# Designing a minibinder against NrdR

The target is the transcriptional regulator NrdR from unclassified Methanomassiliicoccales, possibly just one domain of it.

Target sequence: MAYNKKFQSRSDKYKPTSNDTTRVPMLNLRRINEFKYDIREALDSKQMDPAVKQTLIASVIAKASRQSIVEAKQYVRESQANGMVTKEVSDSICYLLDRYTKFQSQMV

Starting binder: SRKEFISLLKMLLESDDIDEQMIYVNKLKTMLKNNPKEVAPPKYIQFTADFLDFMSEYLEANQ

The predicted pose of the binder on its target:
């Protein structure tokens, strides 16, 4: 039995992306204030619990900034499927994520 | 209180001033550390903590 079985569970942590040309779609942090404004405006006209609204926005920013736009969109679509947001809200957030995407080399 | 926490989170999300945002982040992190279930809906506590850690790192890097 090879000890390498543990290696697969740890590969993301210490075997970084081996190709510097790998581009990951990330939130364009130079435009983060514009994104904050636009996503807040998209949700202000909706009937949402204020706590849900603010924490949703925070979660989307965190995922788009620390993981990727792909992960942020996935979270939004999962939130839609769970009934947390409507299709309209989900579509609006995903549109804004695309609008504020910047492709970056993966640093981790 | 939850109302205060959400209000500060709203102010942080609305602010574009680095010094203001740092003040709000520090207050929010302290409130979440002291009374996590009281200040945030349980299903959002982890996401809110991740966001505050990100904002702290981002603001420190942009000072």
């Amino acid at each position: 039995m090879a000890y390498n079985k543990k290696f697969q569970s740890r590969s993301d942590k210490y075997k970084p992306t081996s190709n510097d040309t790998t581009r990951v779609p990330m939130l364009n942090l130079r435009r983060i204030n514009e994104f904050k404004y636009d996503i807040r405006e998209a949700l202000d006209s909706k009937q949402m619990d204020p706590a849900v609204k603010q924490t949703l926005i925070a979660s989307v920013i965190a995922k788009a900034s620390r993981q990727s736009i792909v992960e942020a969109k996935q979270y939004v679509r999962e939130s839609q499927a769970n009934g947390m947001v409507t299709k309209e809200v989900s579509d609006s957030i995903c549109y804004l994520l695309d609008r504020y995407t910047k492709f970056q080399s993966q640093m981790v | 209180s939850r109302k205060e926490f959400i209000s500060l989170l709203k102010m942080l999300l609305e602010s574009d001033d680095i010094d203001e945002q740092m003040i709000y982040v520090n207050k929010l992190k302290t409130m979440l550390k002291n009374n996590p279930k009281e200040v945030a809906p349980p299903k959002y506590i982890q996401f809110t903590a991740d966001f505050l850690d990100f904002m702290s790192e981002y603001l420190e890097a942009n000072q």

The structures and binding effects here were all computed, so read them as plausible estimates rather than measurements.

## Helix 1, the loop at P41 and the middle of helix 3

The first variant was L8->I + P41->E. In the binder, L8 on helix 1 had no steady contact with the target, and the loop residue P41 only grazed target A51. Introducing the pair left predicted affinity about unchanged, so the starting design remained the baseline, the best design so far. Neither new residue held a contact, which probably explains the indifference.

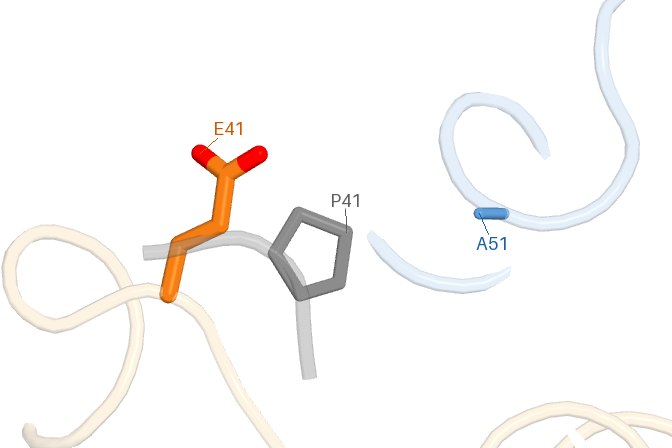
P41->E near target A51, with the old side chain in gray, the new one in orange and target residues in blue. Here and below, any dashes link polar atoms that lie close in one sampled model; some don't hold up in repeat predictions, and the text doesn't count them.

Next came L13->M + D50->Y. Binder L13 packed against target Q54 and I57, while D50 on helix 3 hydrogen-bonded through its backbone to target R66. With these changes, predicted binding weakened. The variant could not be placed reliably on the target, so there were no new contacts to read, and this result alone could not separate the two changes.

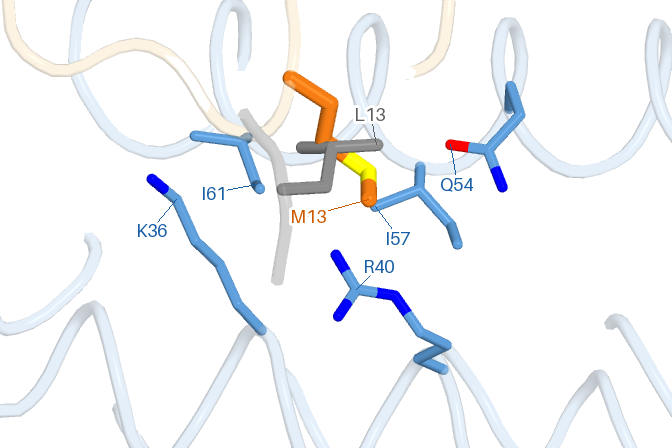
L13->M with target K36, R40, Q54, I57 and I61.

D50->Y was then tried alone, at that same position beside target R66. This form was also predicted to perform worse than the baseline, again with an uncertain placement. The tyrosine was thus enough to do harm, leaving the effect of L13->M unknown. A backbone hydrogen bond can survive a side-chain swap, so the cost may have come from losing a negative charge near the arginine.

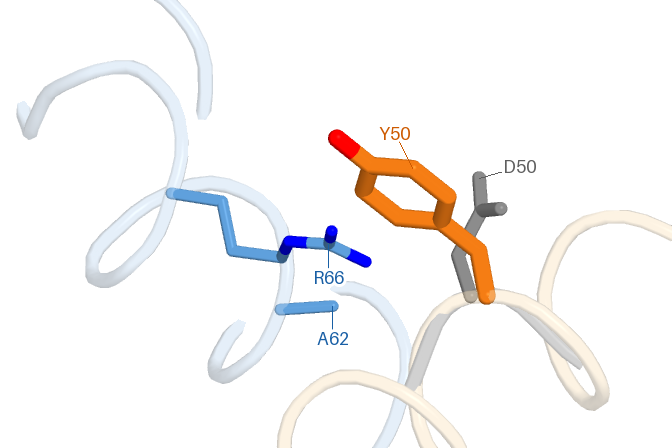
D50->Y laid onto the earlier design's pose, with target A62 and R66.

F51->L changed a helix 3 residue that lay against target A58 and I61. When it was introduced into the baseline, modelled binding was weakened, and no dependable binding mode emerged. Alanine's small side chain leaves room for a broad ring to lie close to the target helix, and leucine may have filled that space less well.

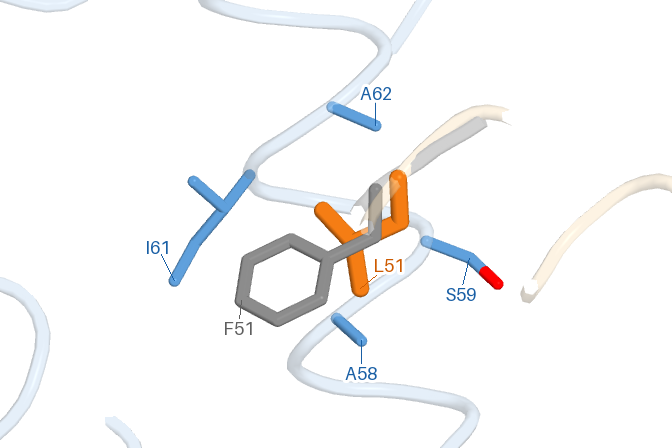
F51->L laid onto the earlier design's pose, with target A58, S59, I61 and A62.

F51->I put a branched side chain in place of the same ring over target A58 and I61. The predicted change in binding was essentially none, and the baseline stayed. The binder did shift, though, and I51 packed on target T55, S59 and Y75. Binder R2 gained a salt bridge to target D49, and binder F5 and L9 reached target A51. Meanwhile, binder L12 and S15 lost their backbone hydrogen bonds to target K36, and binder E14 left target R40. The tie looked like a trade between two arrangements, so it did not show that isoleucine could do the ring's job.

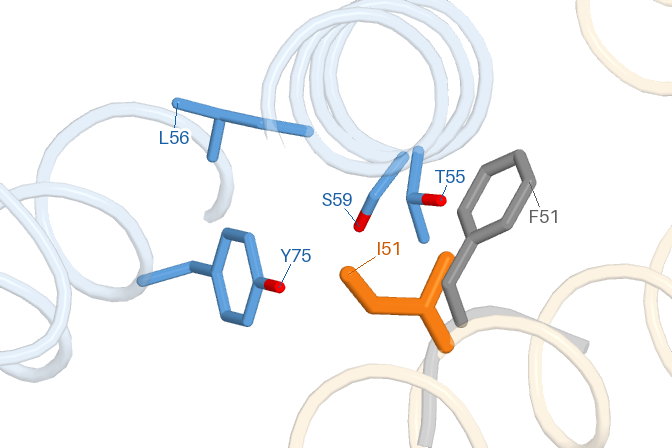
F51->I with the old binder laid onto the new pose, showing target T55, L56, S59 and Y75.

I6->F changed a helix 1 residue nestled against target P50, A51 and Q54. Introducing it decreased the binder's predicted affinity and left its position on the target in doubt. The ring may have been too bulky for that spot, though there were no trustworthy contacts to confirm this.

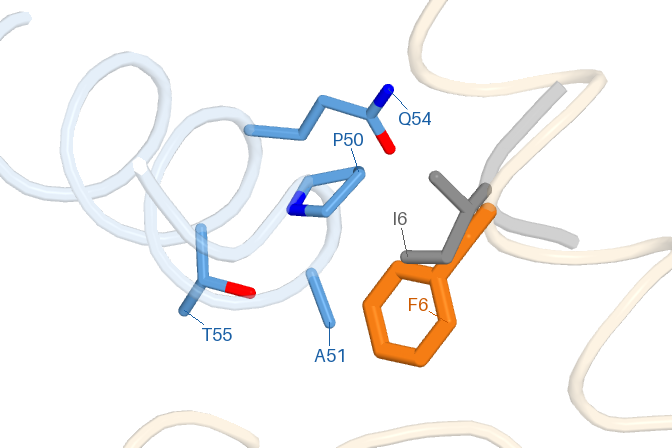
I6->F with target P50, A51, Q54 and T55.

D50->L returned to the aspartate whose backbone bonded to target R66. With leucine there, computed binding weakened sharply, and the complex had no convincing arrangement. Both replacements tried here removed the charge and added hydrophobic bulk, and either could have been the problem beside an arginine.

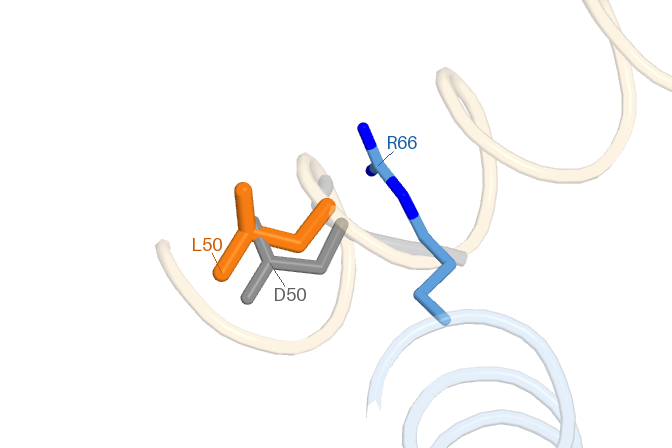
D50->L laid onto the earlier design's pose, with target R66.

## The start of helix 3

In Y44->E + F47->P, two aromatic residues were replaced together. Binder Y44 had packed on target V52, T55 and M84, and F47 on target S59 and Y75. This form was predicted to perform better than the baseline, and both changes were carried forward. E44 kept only the contact with target T55, while P47 just brushed target S59 and A62. Reduced packing does not explain a gain. Glutamate and proline are often comfortable near the start of a helix, so the binder's own shape may have benefited, but neither change was tested alone.

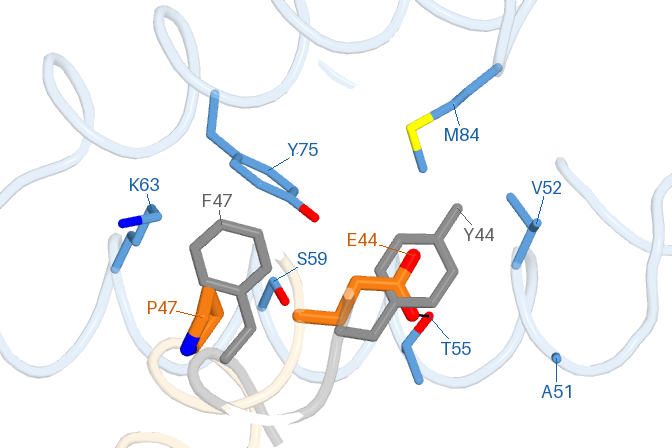
Y44->E + F47->P with target A51, V52, T55, S59, K63, Y75 and M84.

T48->I changed a nearby binder residue that made only glancing contact with target T55. When it was added to the baseline, predicted binding improved, and it was kept. I48 now packed properly on T55. Isoleucine retains threonine's branched shape but trades the hydroxyl for more hydrocarbon, which probably suited the methyl group of the target threonine.

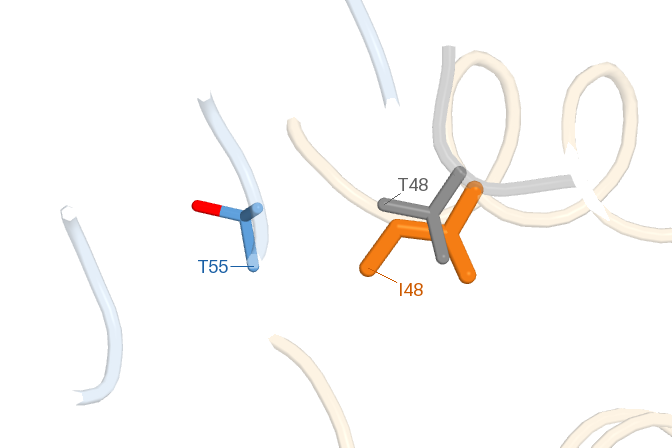
T48->I with target T55.

## The middle and end of helix 3, with helix 1

F51->L was tried again on this updated baseline, where the ring still rested on target A58 and I61. The predicted change in binding was a large decrease. L51 itself packed on target A58, I61 and A62, but binder F54 lost target I32 and I61, and binder E57 lost its salt bridge to target R66. This suggested that F51 helped seat the rest of helix 3. A replacement can keep its own contacts and still cost its neighbors theirs.

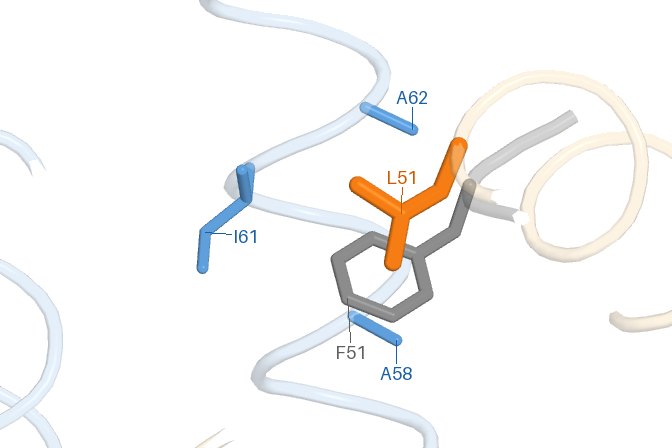
F51->L with target A58, I61 and A62.

K10->Q + Y58->E touched both binder helices. K10 had packed on target Q54, and Y58 on target L29 and I32. Introducing the pair lowered predicted affinity. Q10 still met Q54, while E58 packed on target N28 and L29 and hydrogen-bonded to the L29 backbone. Binder I18 and L59 picked up target L29, and binder M55 picked up target I32. However, binder F54 lost target L29 and I61, and the salt bridge from binder E57 to target R66 disappeared. Putting a charge on a hydrophobic patch was a plausible cause, although K10->Q could have contributed.

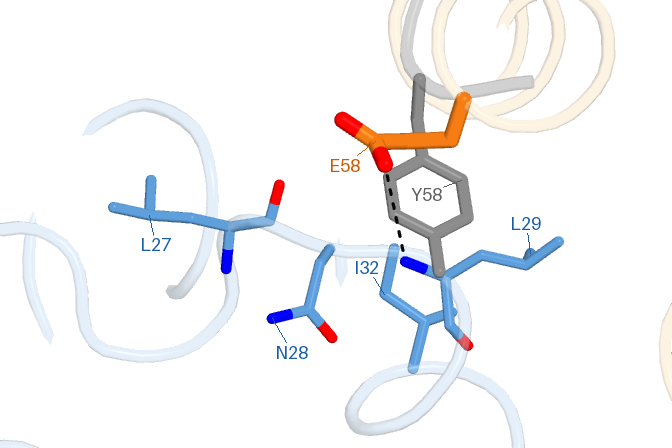
Y58->E with target L27, N28, L29 and I32.

F51->I was also repeated, once more removing the ring from target A58 and I61. With it, modelled binding weakened greatly, and the binder found no reliable placement. The shifted arrangement seen earlier may no longer have been available after the changes at binder positions 44, 47 and 48. A change tolerated in one background need not be tolerated in another.

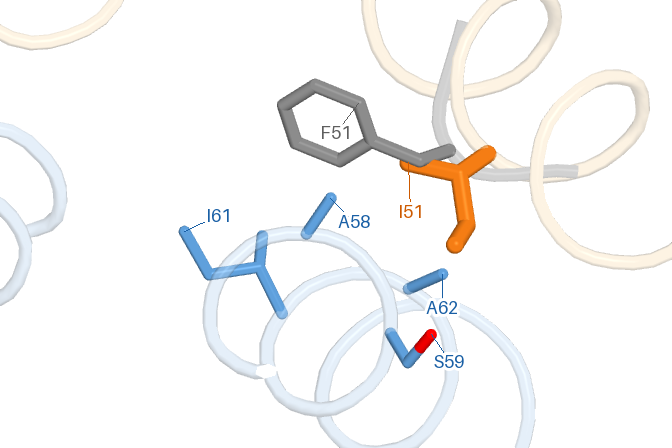
F51->I laid onto the earlier design's pose, with target A58, S59, I61 and A62.

I6->L + F51->L combined a change at binder I6, then packing on target A51, with another at the ring over target A58 and I61. This form was predicted to perform far worse than the baseline, and its contacts could not be assigned with confidence. F51->L alone had already caused a large drop, so little could be learned about leucine at position 6.

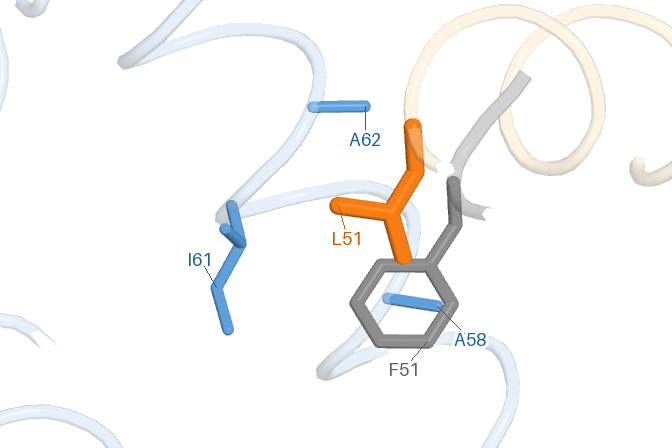
F51->L with target A58, I61 and A62.

Y58->L replaced the binder tyrosine that covered target L29 and I32. When it was introduced, predicted binding was weakened. L58 held on to I32 but no longer reached L29. Together with the glutamate variant, this suggested that the position benefits from a large ring, and that being hydrophobic is not enough.

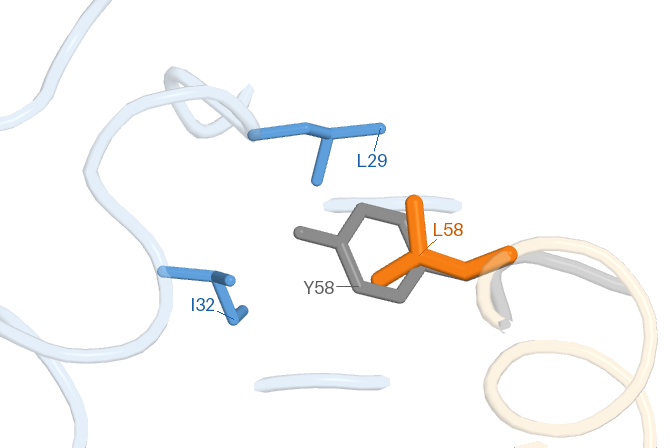
Y58->L with target L29 and I32.

## The loops and the face toward target S59

N35->S changed a binder loop residue that had no lasting contact with the target. The predicted change in binding was an increase, and the serine joined the baseline. S35 made no steady contact either, so the interface offered no explanation. An effect on the loop's conformation was possible but not demonstrated.

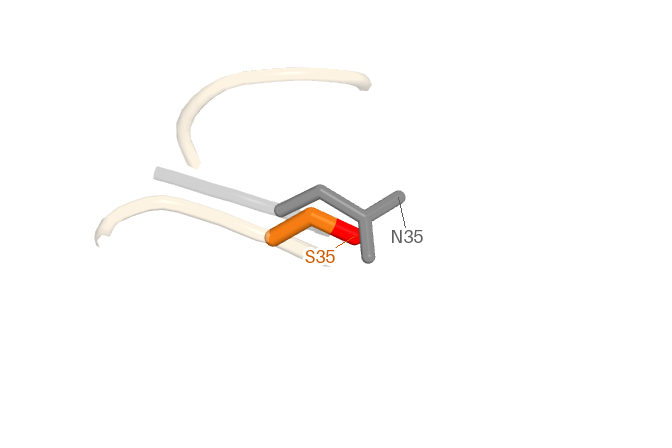
N35->S, with no target residue close enough to be drawn.

S15->D changed the binder loop residue whose backbone hydrogen-bonded to target K36. Introducing it reduced predicted affinity. D15 made only a faint contact with K36, and the hydrogen bond was gone. An acid near a lysine looks attractive on paper, but it may have disturbed the loop geometry that presented the backbone.

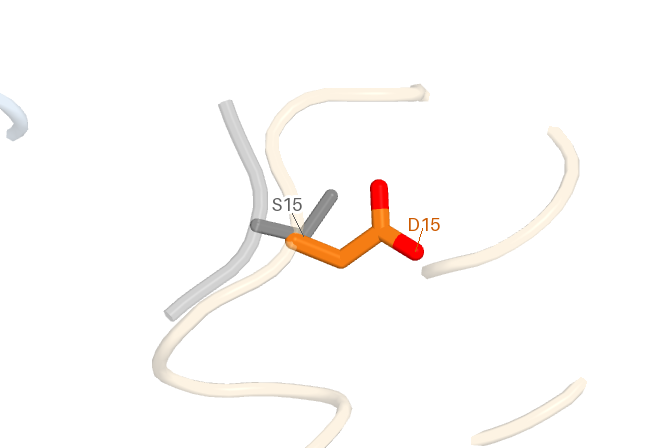
S15->D, with no target residue near enough to be shown.

P47->I revisited the binder proline, which only skimmed target S59 and A62. With isoleucine, predicted binding improved, and the change was kept. I47 packed on target S59, K63 and Y75, restoring the contacts of the original phenylalanine and adding K63. It probably supplied hydrophobic surface that proline could not extend that far. Isoleucine and phenylalanine were never compared in the same background.

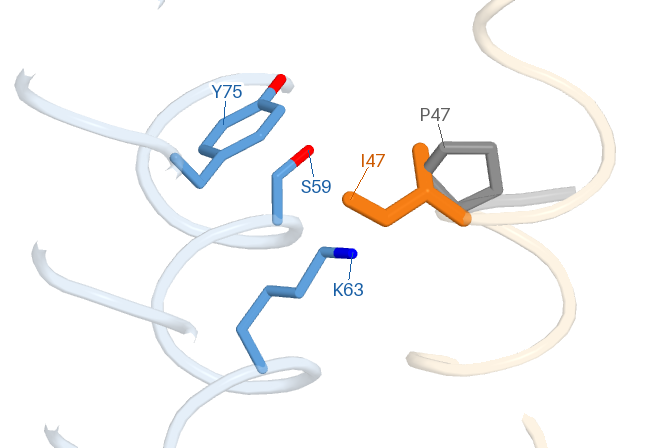
P47->I with target S59, K63 and Y75.

## What this target wants from a binder

That last variant was the best overall. It carried N35->S + Y44->E + F47->I + T48->I relative to the start, and was predicted to bind far better, with a confidently modelled interface.

Final binder: SRKEFISLLKMLLESDDIDEQMIYVNKLKTMLKNSPKEVAPPKEIQIIADFLDFMSEYLEANQ

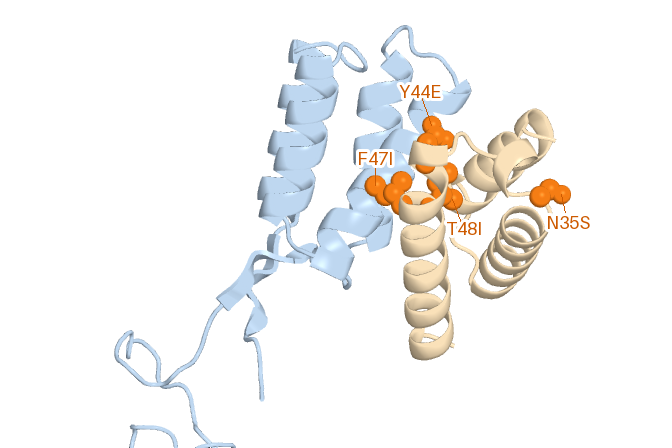
The whole final complex, with the target in pale blue, the binder in pale orange and side chains that differ from the start as orange spheres.

The predictions favored a row of hydrophobic side chains along binder helix 3: isoleucine at 47 against target S59, K63 and Y75, phenylalanine at 51 over target A58 and I61, and tyrosine at 58 on target I32. Binder F54 spanned target L29, I32, I61, S65 and R66. It was never changed, but it lost contacts in some weaker variants. Isoleucine was also favored at 48, although its packing on target T55 was not evident in the final model, where binder E44 still lay against that residue.

On binder helix 1, I6, L9, K10 and L13 gathered around target Q54, with the aliphatic residues also reaching target A51, T55, I57 and A58. The polar anchors were hydrogen bonds from the binder's L13 backbone to target R40, and from its S15 backbone and Q21 to target K36.

The predictions argued against a ring at binder position 6, aspartate at 15, tyrosine or leucine in place of D50, and smaller side chains at 51 or 58. Overall, they favored branched hydrophobic residues early in helix 3, aromatic rings farther along it, and an undisturbed loop beside target K36.